# Editing an antibody Fv against a DUF7455 domain

The surface covered by this antibody, on a DUF7455 domain-containing protein from Cellulomonadaceae, had three parts: a loop with an aspartate and an arginine between two cysteines, a helical stretch bearing histidines and a lysine, and a hydrophobic patch on the strands.

Target sequence: MTALTLDTLAPELTRQDRCDRCGAQAFVKATIPTADGMELLFCGHHFRAHELKLVAAGATIQDERHRIDEQAAERV

Starting Fv: VH: QVQLVQSGAEVKKPGASVKVSCKASGYTFTDILIHWVRQAPGQGLEWMGYINARYDATKYNEKFKGKATMTSDTSASTAYMELSSLRSDDTAVYYCARPLDRDATGLAYWGQGTTVTVSS VL: DIVMTQSPSTLSASVGDRVTITCKASQGVLQDLAWYQQKPGKAPKLLISDASTLQSGVPSRFSGSGSGTEFTLTISSLQPDDFATYFCQQSLIFPRTFGQGTKLEIK

In silico complex, binder last:
């Protein structure tokens, strides 16, 4: 990893990032170490539905669900 | 009753295009993804991609990027898949399918399939 | 892409037999695995989701097990209606991928 700002080390999810279950905007990225660092994207709903399974698999979680309200305010 | 009804069989020459339709009924069309799956004669199943009609969001299997274009018409509760620059190896049955509900991952409901035949 | 490999490719069996079909994933897929049955000229029918969850209307002689990279579909007492081709599918990550299929034939 190069010595970059926090933003470039863990870039924020965007509207182009889609939930791996439903295609809605993703707000959570899970990285599963047992699947060679496989990255999965979830909307808030599907992350809650899969959270226990992901934790049991030892997933690293980038949780941006706080941005759900932030993005709703931006659309006003 | 959930139902996916596809357009009829198509016979095309190489270089042509085809647009397959998948009309959904029995549920709110924008609530659930529509997946597209192909099956070449005597072969297995291949996932091509999905469309989420609520967000007009698509995801393609890289194998079919540039070949397939997935769209929808929410007012008609219909998903479409267009195949361009057809070749003989595009000959297959093309299915639309959806999961049981928003949370399910297996494809519980399938269209009847649309046979596309590409021959010179 | 996660490669799903089924074995055997063809299985000959008699009515009443217990049969097992195996599906192996090239990477761990947790429990995100589905099984389908397909008869000639018909769309696939979902039998099992999430490795072991039997779908509504599917006979209880069908069962699934496994997690991670190895999964099995078992038919405890084969019936005439069960002669078909069976596919596994991982549903953890895109692209979704299917096994190559197992044709179950009457002996």
């Amino acid at each position: 990893m190069t010595a970059l700002t926090l933003d470039t080390l863990a870039p924020e999810l965007t509207r182009q990032d889609r939930c791996d279950r439903c295609g809605a905007q993703a707000f959570v990225k899970a990285t599963i170490p047992t699947a060679d660092g496989m990255e999965l994207l979830f909307c808030g709903h599907h992350f809650r539905a899969h959270e226990l399974k992901l934790v049991a698999a030892g997933a690293t979680i980038q949780d941006e669900r706080h941005r759900i309200d932030e993005q709703a305010a931006e659309r006003v | 009753q959930v139902q996916l009804v596809q357009s009829g069989a198509e016979v095309k020459k190489p270089g042509a295009s085809v647009k397959v339709s998948c009309k959904a009924s029995g549920y709110t069309f924008t609530d659930i993804l529509i997946h597209w799956v192909r099956q070449a004669p005597g072969q297995g199943l291949e996932w091509m991609g999905y469309i989420n009609a609520r967000y007009d969001a698509t995801k393609y299997n890289e194998k079919f990027k540039g070949k397939a274009t997935m769209t929808s018409d929410t007012s008609a509760s219909t998903a479409y898949m267009e195949l361009s620059s057809l070749r003989s190896d595009d000959t297959a049955v093309y299915y639309c399918a959806r999961p049981l509900d928003r949370d399910a991952t297996g494809l519980a409901y399938w269209g009847q399939g649309t046979t596309v035949t590409v021959s010179s | 892409d996660i490669v799903m490999t089924q074995s055997p490719s063809t299985l000959s069996a008699s009515v009443g037999d217990r049969v097992t079909i195996t599906c192996k994933a090239s990477q761990g897929v947790l429990q995100d695995l589905a099984w389908y049955q397909q008869k000639p000229g018909k769309a696939p029918k979902l039998l099992i989701s999430d490795a072991s969850t039997l779908q509504s209307g599917v006979p209880s002689r069908f069962s699934g097990s496994g997690s991670g990279t190895e999964f099995t579909l078992t038919i405890s007492s084969l019936q005439p209606d069960d002669f078909a081709t069976y596919f596994c599918q991982q549903s953890l990550i895109f692209p979704r991928t299917f096994g190559q299929g197992t044709k179950l034939e009457i002996k």

All structures and binding outcomes described here came from computation, and none was measured. Antibody residues are labelled VH or VL and numbered sequentially along each chain, while unlabelled residues belong to the target. Each design was built on, and compared with, the best one so far, called the reference.

## VH T105V and VL D32A

With VH T105V and VL D32A, predicted affinity fell sharply. VH Thr105 had rested against the target's Arg21, and VL Asp32 had formed salt bridges with Arg21 and Lys53. The edited Fv could not be placed reliably. Removing polar partners from around Arg21 was a plausible cause, though neither edit was tested alone.

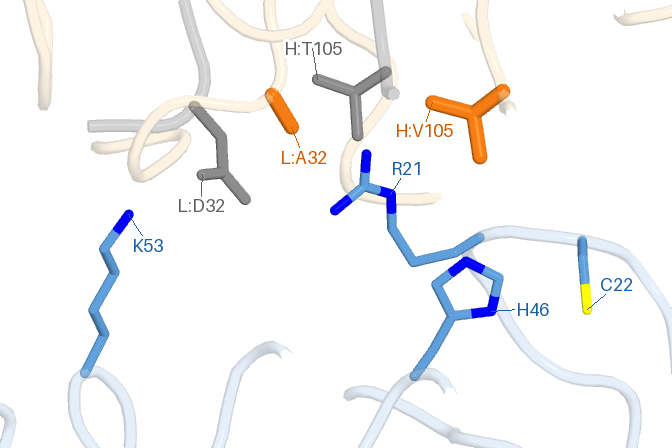
VL D32A and VH T105V beside Arg21, Cys22, His46 and Lys53, with old side chains gray, new ones orange and target residues blue. In every panel, a dashed line is a polar contact in that particular model; the description keeps to bonds found in a majority of the models.

## VH L33V and VH T105D

Pairing VH L33V with VH T105D raised predicted affinity, and this design became the reference. The smaller VH Val33 still lay against Cys22, while VH Asp105 kept threonine's contact with Arg21 and added a salt bridge. VH Tyr50 also gained hydrogen bonds to the backbone of Cys19 and Asp20. Both charge pairing and a closer fit to the loop may have contributed.

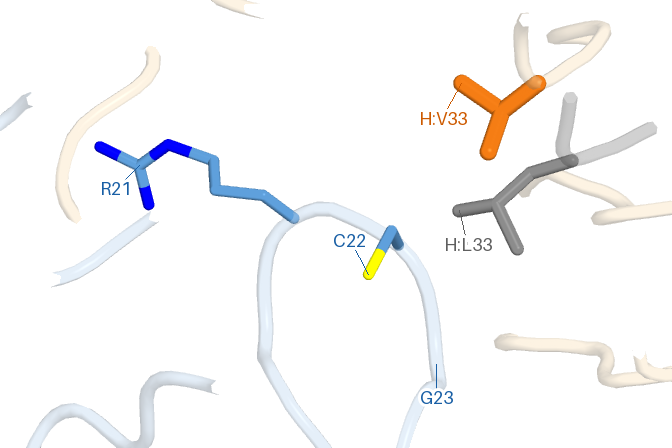
VH L33V with the target's Arg21, Cys22 and Gly23.

## VL F94K

VL F94K left predicted affinity about level and was not kept. VL Phe94 had leaned on Asp20, whereas lysine put a positive charge near Arg21, and the salt bridge from VH Lys59 to Asp20 disappeared. These seemingly unfavorable changes did not explain the neutral result.

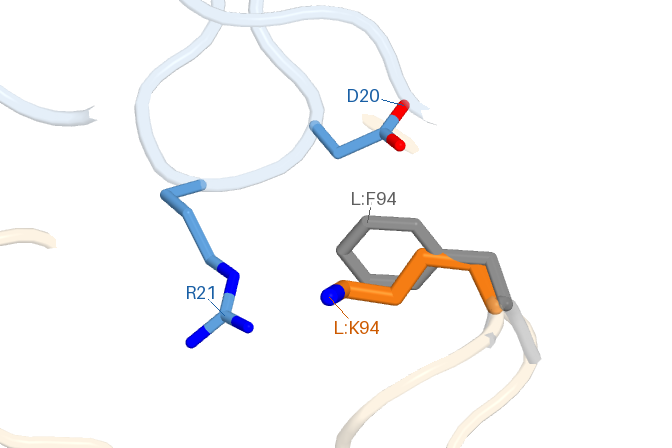
VL F94K near the target's Asp20 and Arg21.

## VL L92Y and VL I93V

Together, VL L92Y and VL I93V were predicted to destabilize the complex severely. In the reference, these CDR-L3 residues touched Leu40 and Met38, respectively, but the variant had no dependable binding geometry. Tyrosine may have been too bulky or polar for the strand patch, although its effect was not separated from valine's.

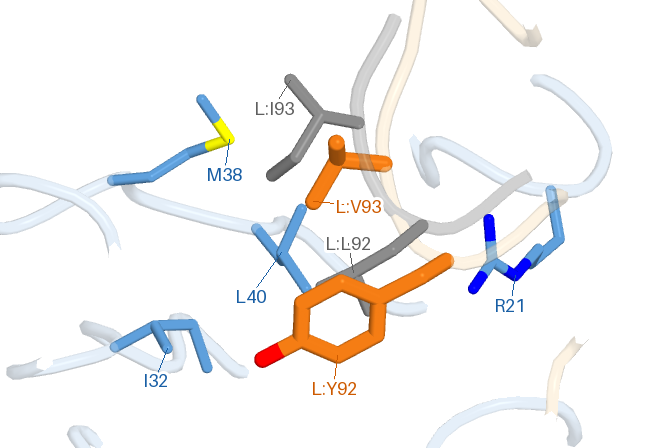
VL L92Y and VL I93V with Arg21, Ile32, Met38 and Leu40.

## VL L30E and VL F94K

Combining VL L30E with VL F94K lowered predicted affinity steeply. VL Leu30 had contacted Ala57 and VL Phe94 had contacted Asp20, and no trustworthy complex emerged without them. Because VL F94K alone had been tolerated, suspicion fell on the glutamate, which would bring a charge to a nonpolar contact.

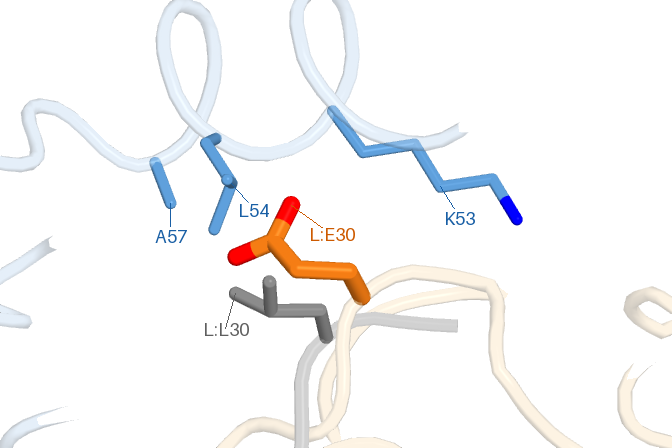
VL L30E beside the target's Lys53, Leu54 and Ala57.

## VL I93G

The single edit VL I93G was predicted to stabilize the complex and was carried forward. Isoleucine had packed against Met38, which glycine hardly reached. In exchange, VL Leu30 and VL Leu92 both met Ile32, and VL Gln27 hydrogen-bonded to the backbone of Ala35. Removing a side chain probably let its neighbors settle closer, outweighing some lost VH packing on Arg21 and Cys22.

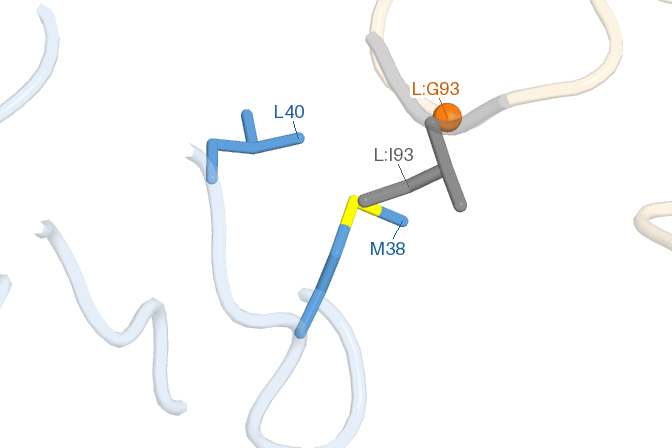
VL I93G with the target's Met38 and Leu40.

## VL Q31D

Predicted affinity fell with VL Q31D. Glutamine had only grazed Lys53, and aspartate formed a salt bridge with it, but VL Phe94 lost its contact with Asp20. Since Lys53 already paired with VL Asp32, another acid may have added too little to repay the cost of shedding water and crowding like charges.

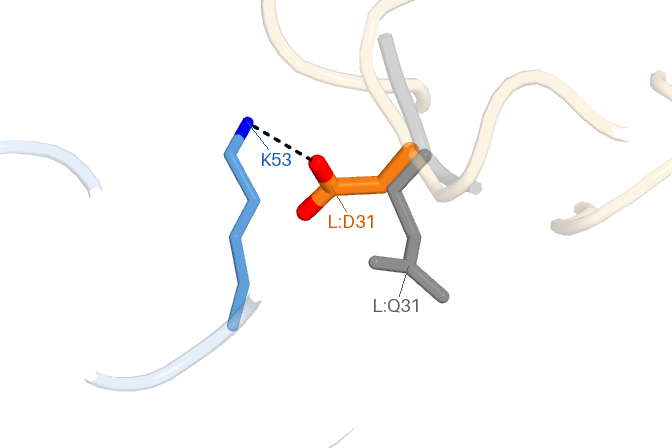
VL Q31D next to the target's Lys53.

## VH Y50Q and VH K59N

The CDR-H2 edits VH Y50Q and VH K59N brought a large fall in predicted affinity. VH Tyr50 had lain along the target loop, hydrogen-bonding to the backbone of Cys19, Asp20, Cys22 and Gly23. Glutamine retained only the bond to Asp20. Meanwhile, the short, neutral VH Asn59 gave up lysine's salt bridge to Asp20, so both edits likely loosened the hold on this loop.

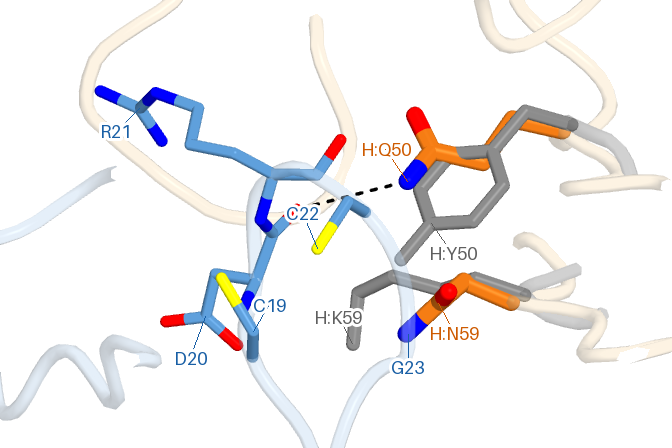
VH Y50Q and VH K59N with target residues Cys19 through Gly23.

## VH R102H and VH D105W

In CDR-H3, VH R102H with VH D105W was predicted to destabilize the complex greatly. VH His102 preserved the main-chain hydrogen bond to His46 and extended its packing from His45 to Cys22 and His46. VH Trp105 lay against Arg21 and His50 but could not replace aspartate's salt bridge. The added surface apparently did not make up for the lost charge pairing with Arg21.

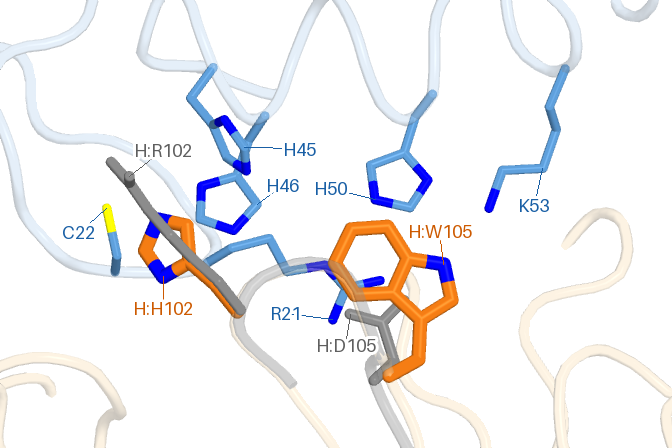
VH D105W and VH R102H among Arg21, Cys22, His45, His46, His50 and Lys53.

## VH R102Y and VL F94L

When VH R102Y accompanied VL F94L, predicted affinity dropped. Like histidine before it, VH Tyr102 touched Cys22, His45 and His46. VL Leu94 kept phenylalanine's contact with Asp20 but no longer reached Arg21 or Leu40. VH Lys59 also lost its salt bridge, and VH Tyr50 its hydrogen bond to Cys22, suggesting a disturbed fit at the loop.

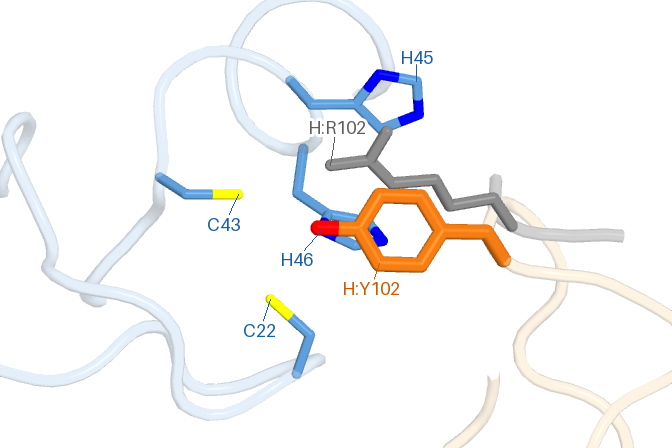
VH R102Y with the target's Cys22, Cys43, His45 and His46.

## VH Y55F and VL D32Y

Predicted affinity held roughly steady with VH Y55F and VL D32Y, so the reference stayed. VH Phe55 covered Ala24 as tyrosine had. VL Tyr32 traded the salt bridges to Arg21 and Lys53 for a hydrogen bond to His50 and packing against His50 and Lys53. These contacts, plus a new bridge from VL Asp50 to Lys53, may have compensated.

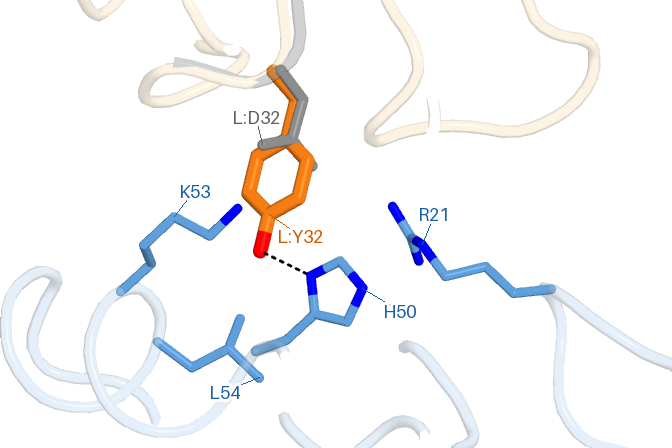
VL D32Y near the target's Arg21, His50, Lys53 and Leu54.

## VL L30D and VL L92E

Introducing VL L30D and VL L92E sent predicted affinity far below the reference. VL Leu30 had covered Ile32 and Ala57, and VL Leu92 had covered Ile32, Met38 and Leu40. The variant yielded no convincing bound arrangement. Carboxylates are costly to bury against such nonpolar side chains, which probably accounted for the loss.

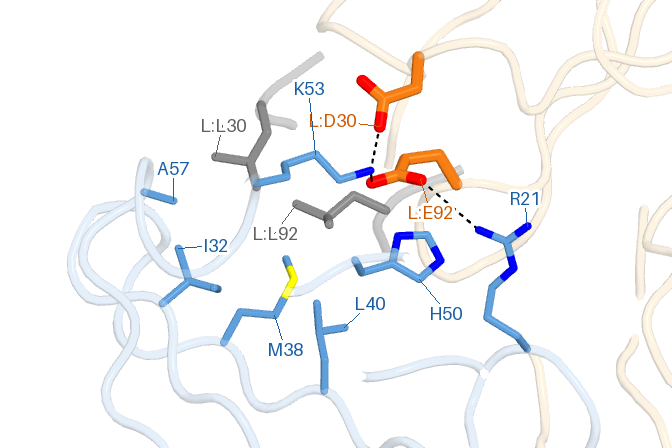
VL L92E and VL L30D with Arg21, Ile32, Met38, Leu40, His50, Lys53 and Ala57.

## VH D103N and VL S91T

Predicted affinity rose with VH D103N and VL S91T, and both entered the reference. VH Asn103 kept aspartate's hydrogen bond to His45 and its contact with Ala49, though it no longer packed against His45. VL Thr91 lost the main-chain hydrogen bond that serine had made to Arg21. The contacts offered no clear reason for the gain.

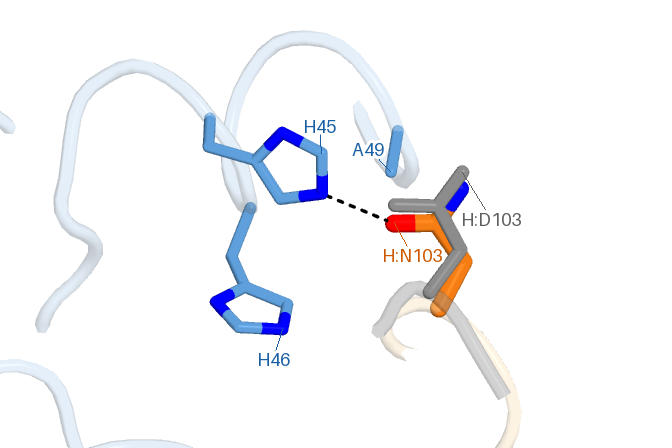
VH D103N beside the target's His45, His46 and Ala49.

## VL G28K and VL G93M

Replacing two glycines, through VL G28K and VL G93M, was predicted to destabilize the complex. VL Gly28 had skimmed Thr34 and Ala35, whereas lysine merely brushed Met38. VL Met93 packed against Met38 and Leu40, but VL Gln27 lost its bond to Ala35. That bond had appeared with VL Gly93, again hinting that bulk here hindered neighboring contacts.

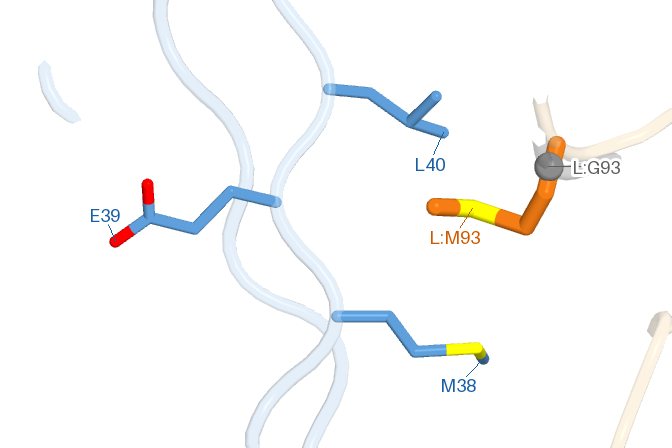
VL G93M with the target's Met38, Glu39 and Leu40.

## VH Y55W and VL F94W

VH Y55W and VL F94W made little difference to predicted affinity and were not retained. VH Trp55 added Cys22 to the existing Ala24 contact, and VL Trp94 met Asp20 and Arg21 just as phenylalanine had. Both sites seemed to have room for larger rings without benefiting from them.

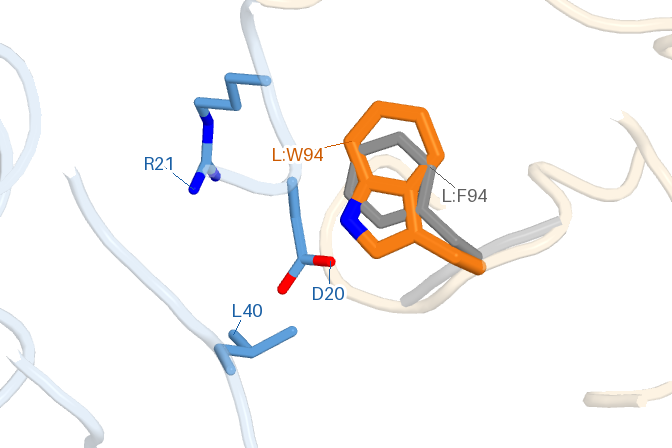
VL F94W near the target's Asp20, Arg21 and Leu40.

## VH N103M and VL D32I

The combination of VH N103M and VL D32I lowered predicted affinity. VH Met103 touched His45 and Ala49 without asparagine's hydrogen bond, and VL Ile32 touched Lys53 without aspartate's salt bridges. New interactions elsewhere, including VL Asp50 with Lys53 and VH Asp105 with His50, apparently fell short of replacing them.

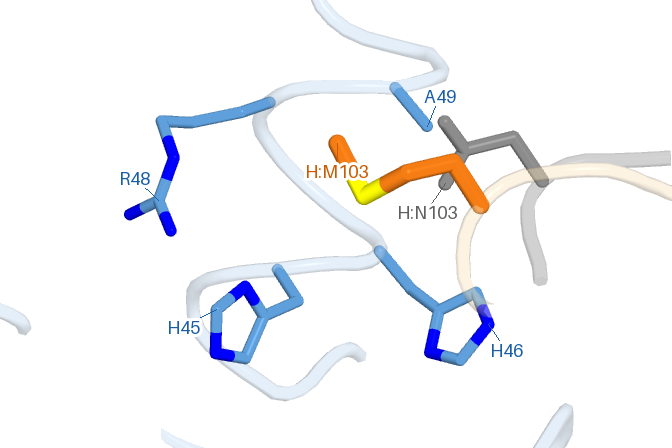
VH N103M with the target's His45, His46, Arg48 and Ala49.

## What the predictions favored

The best design carried VH L33V, D103N and T105D with VL S91T and I93G, and its predicted affinity was far above that of the starting Fv.

Final Fv: VH: QVQLVQSGAEVKKPGASVKVSCKASGYTFTDIVIHWVRQAPGQGLEWMGYINARYDATKYNEKFKGKATMTSDTSASTAYMELSSLRSDDTAVYYCARPLDRNADGLAYWGQGTTVTVSS VL: DIVMTQSPSTLSASVGDRVTITCKASQGVLQDLAWYQQKPGKAPKLLISDASTLQSGVPSRFSGSGSGTEFTLTISSLQPDDFATYFCQQTLGFPRTFGQGTKLEIK

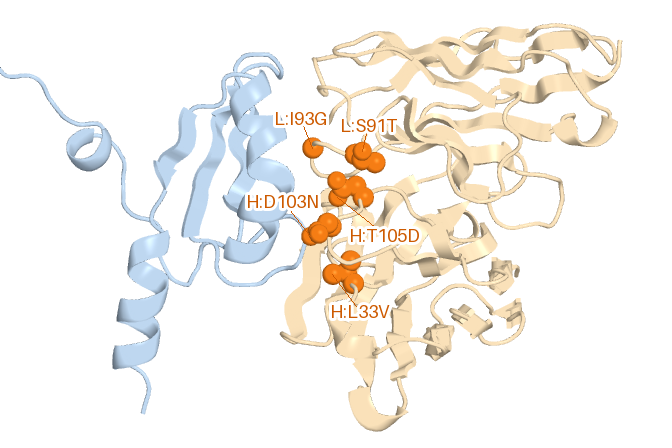
The final complex, with the target pale blue, the Fv pale orange and side chains that differ from the start as orange spheres.

At the target loop, the predictions favored backbone hydrogen bonds from VH Tyr50 and complementary charges, with VH Lys59 facing Asp20 and VH Asp105 facing Arg21. The compact VH Val33 suited Cys22, while VH position 55 and VL position 94 tolerated different aromatic rings.

Along the helical stretch, they favored polar partners: VH Arg102 and VH Asn103 at His45, and VL Asp32 between Arg21 and Lys53. Tyrosine was tolerated at VL position 32, but designs containing alanine or isoleucine there fared worse.

At the hydrophobic patch, they favored leucines at VL positions 30 and 92, with glycine at VL position 93. The changes to avoid, mostly inferred from paired edits, were acids in place of those leucines, extra bulk at VL positions 92 and 93, and swaps of polar contacts for nonpolar packing alone.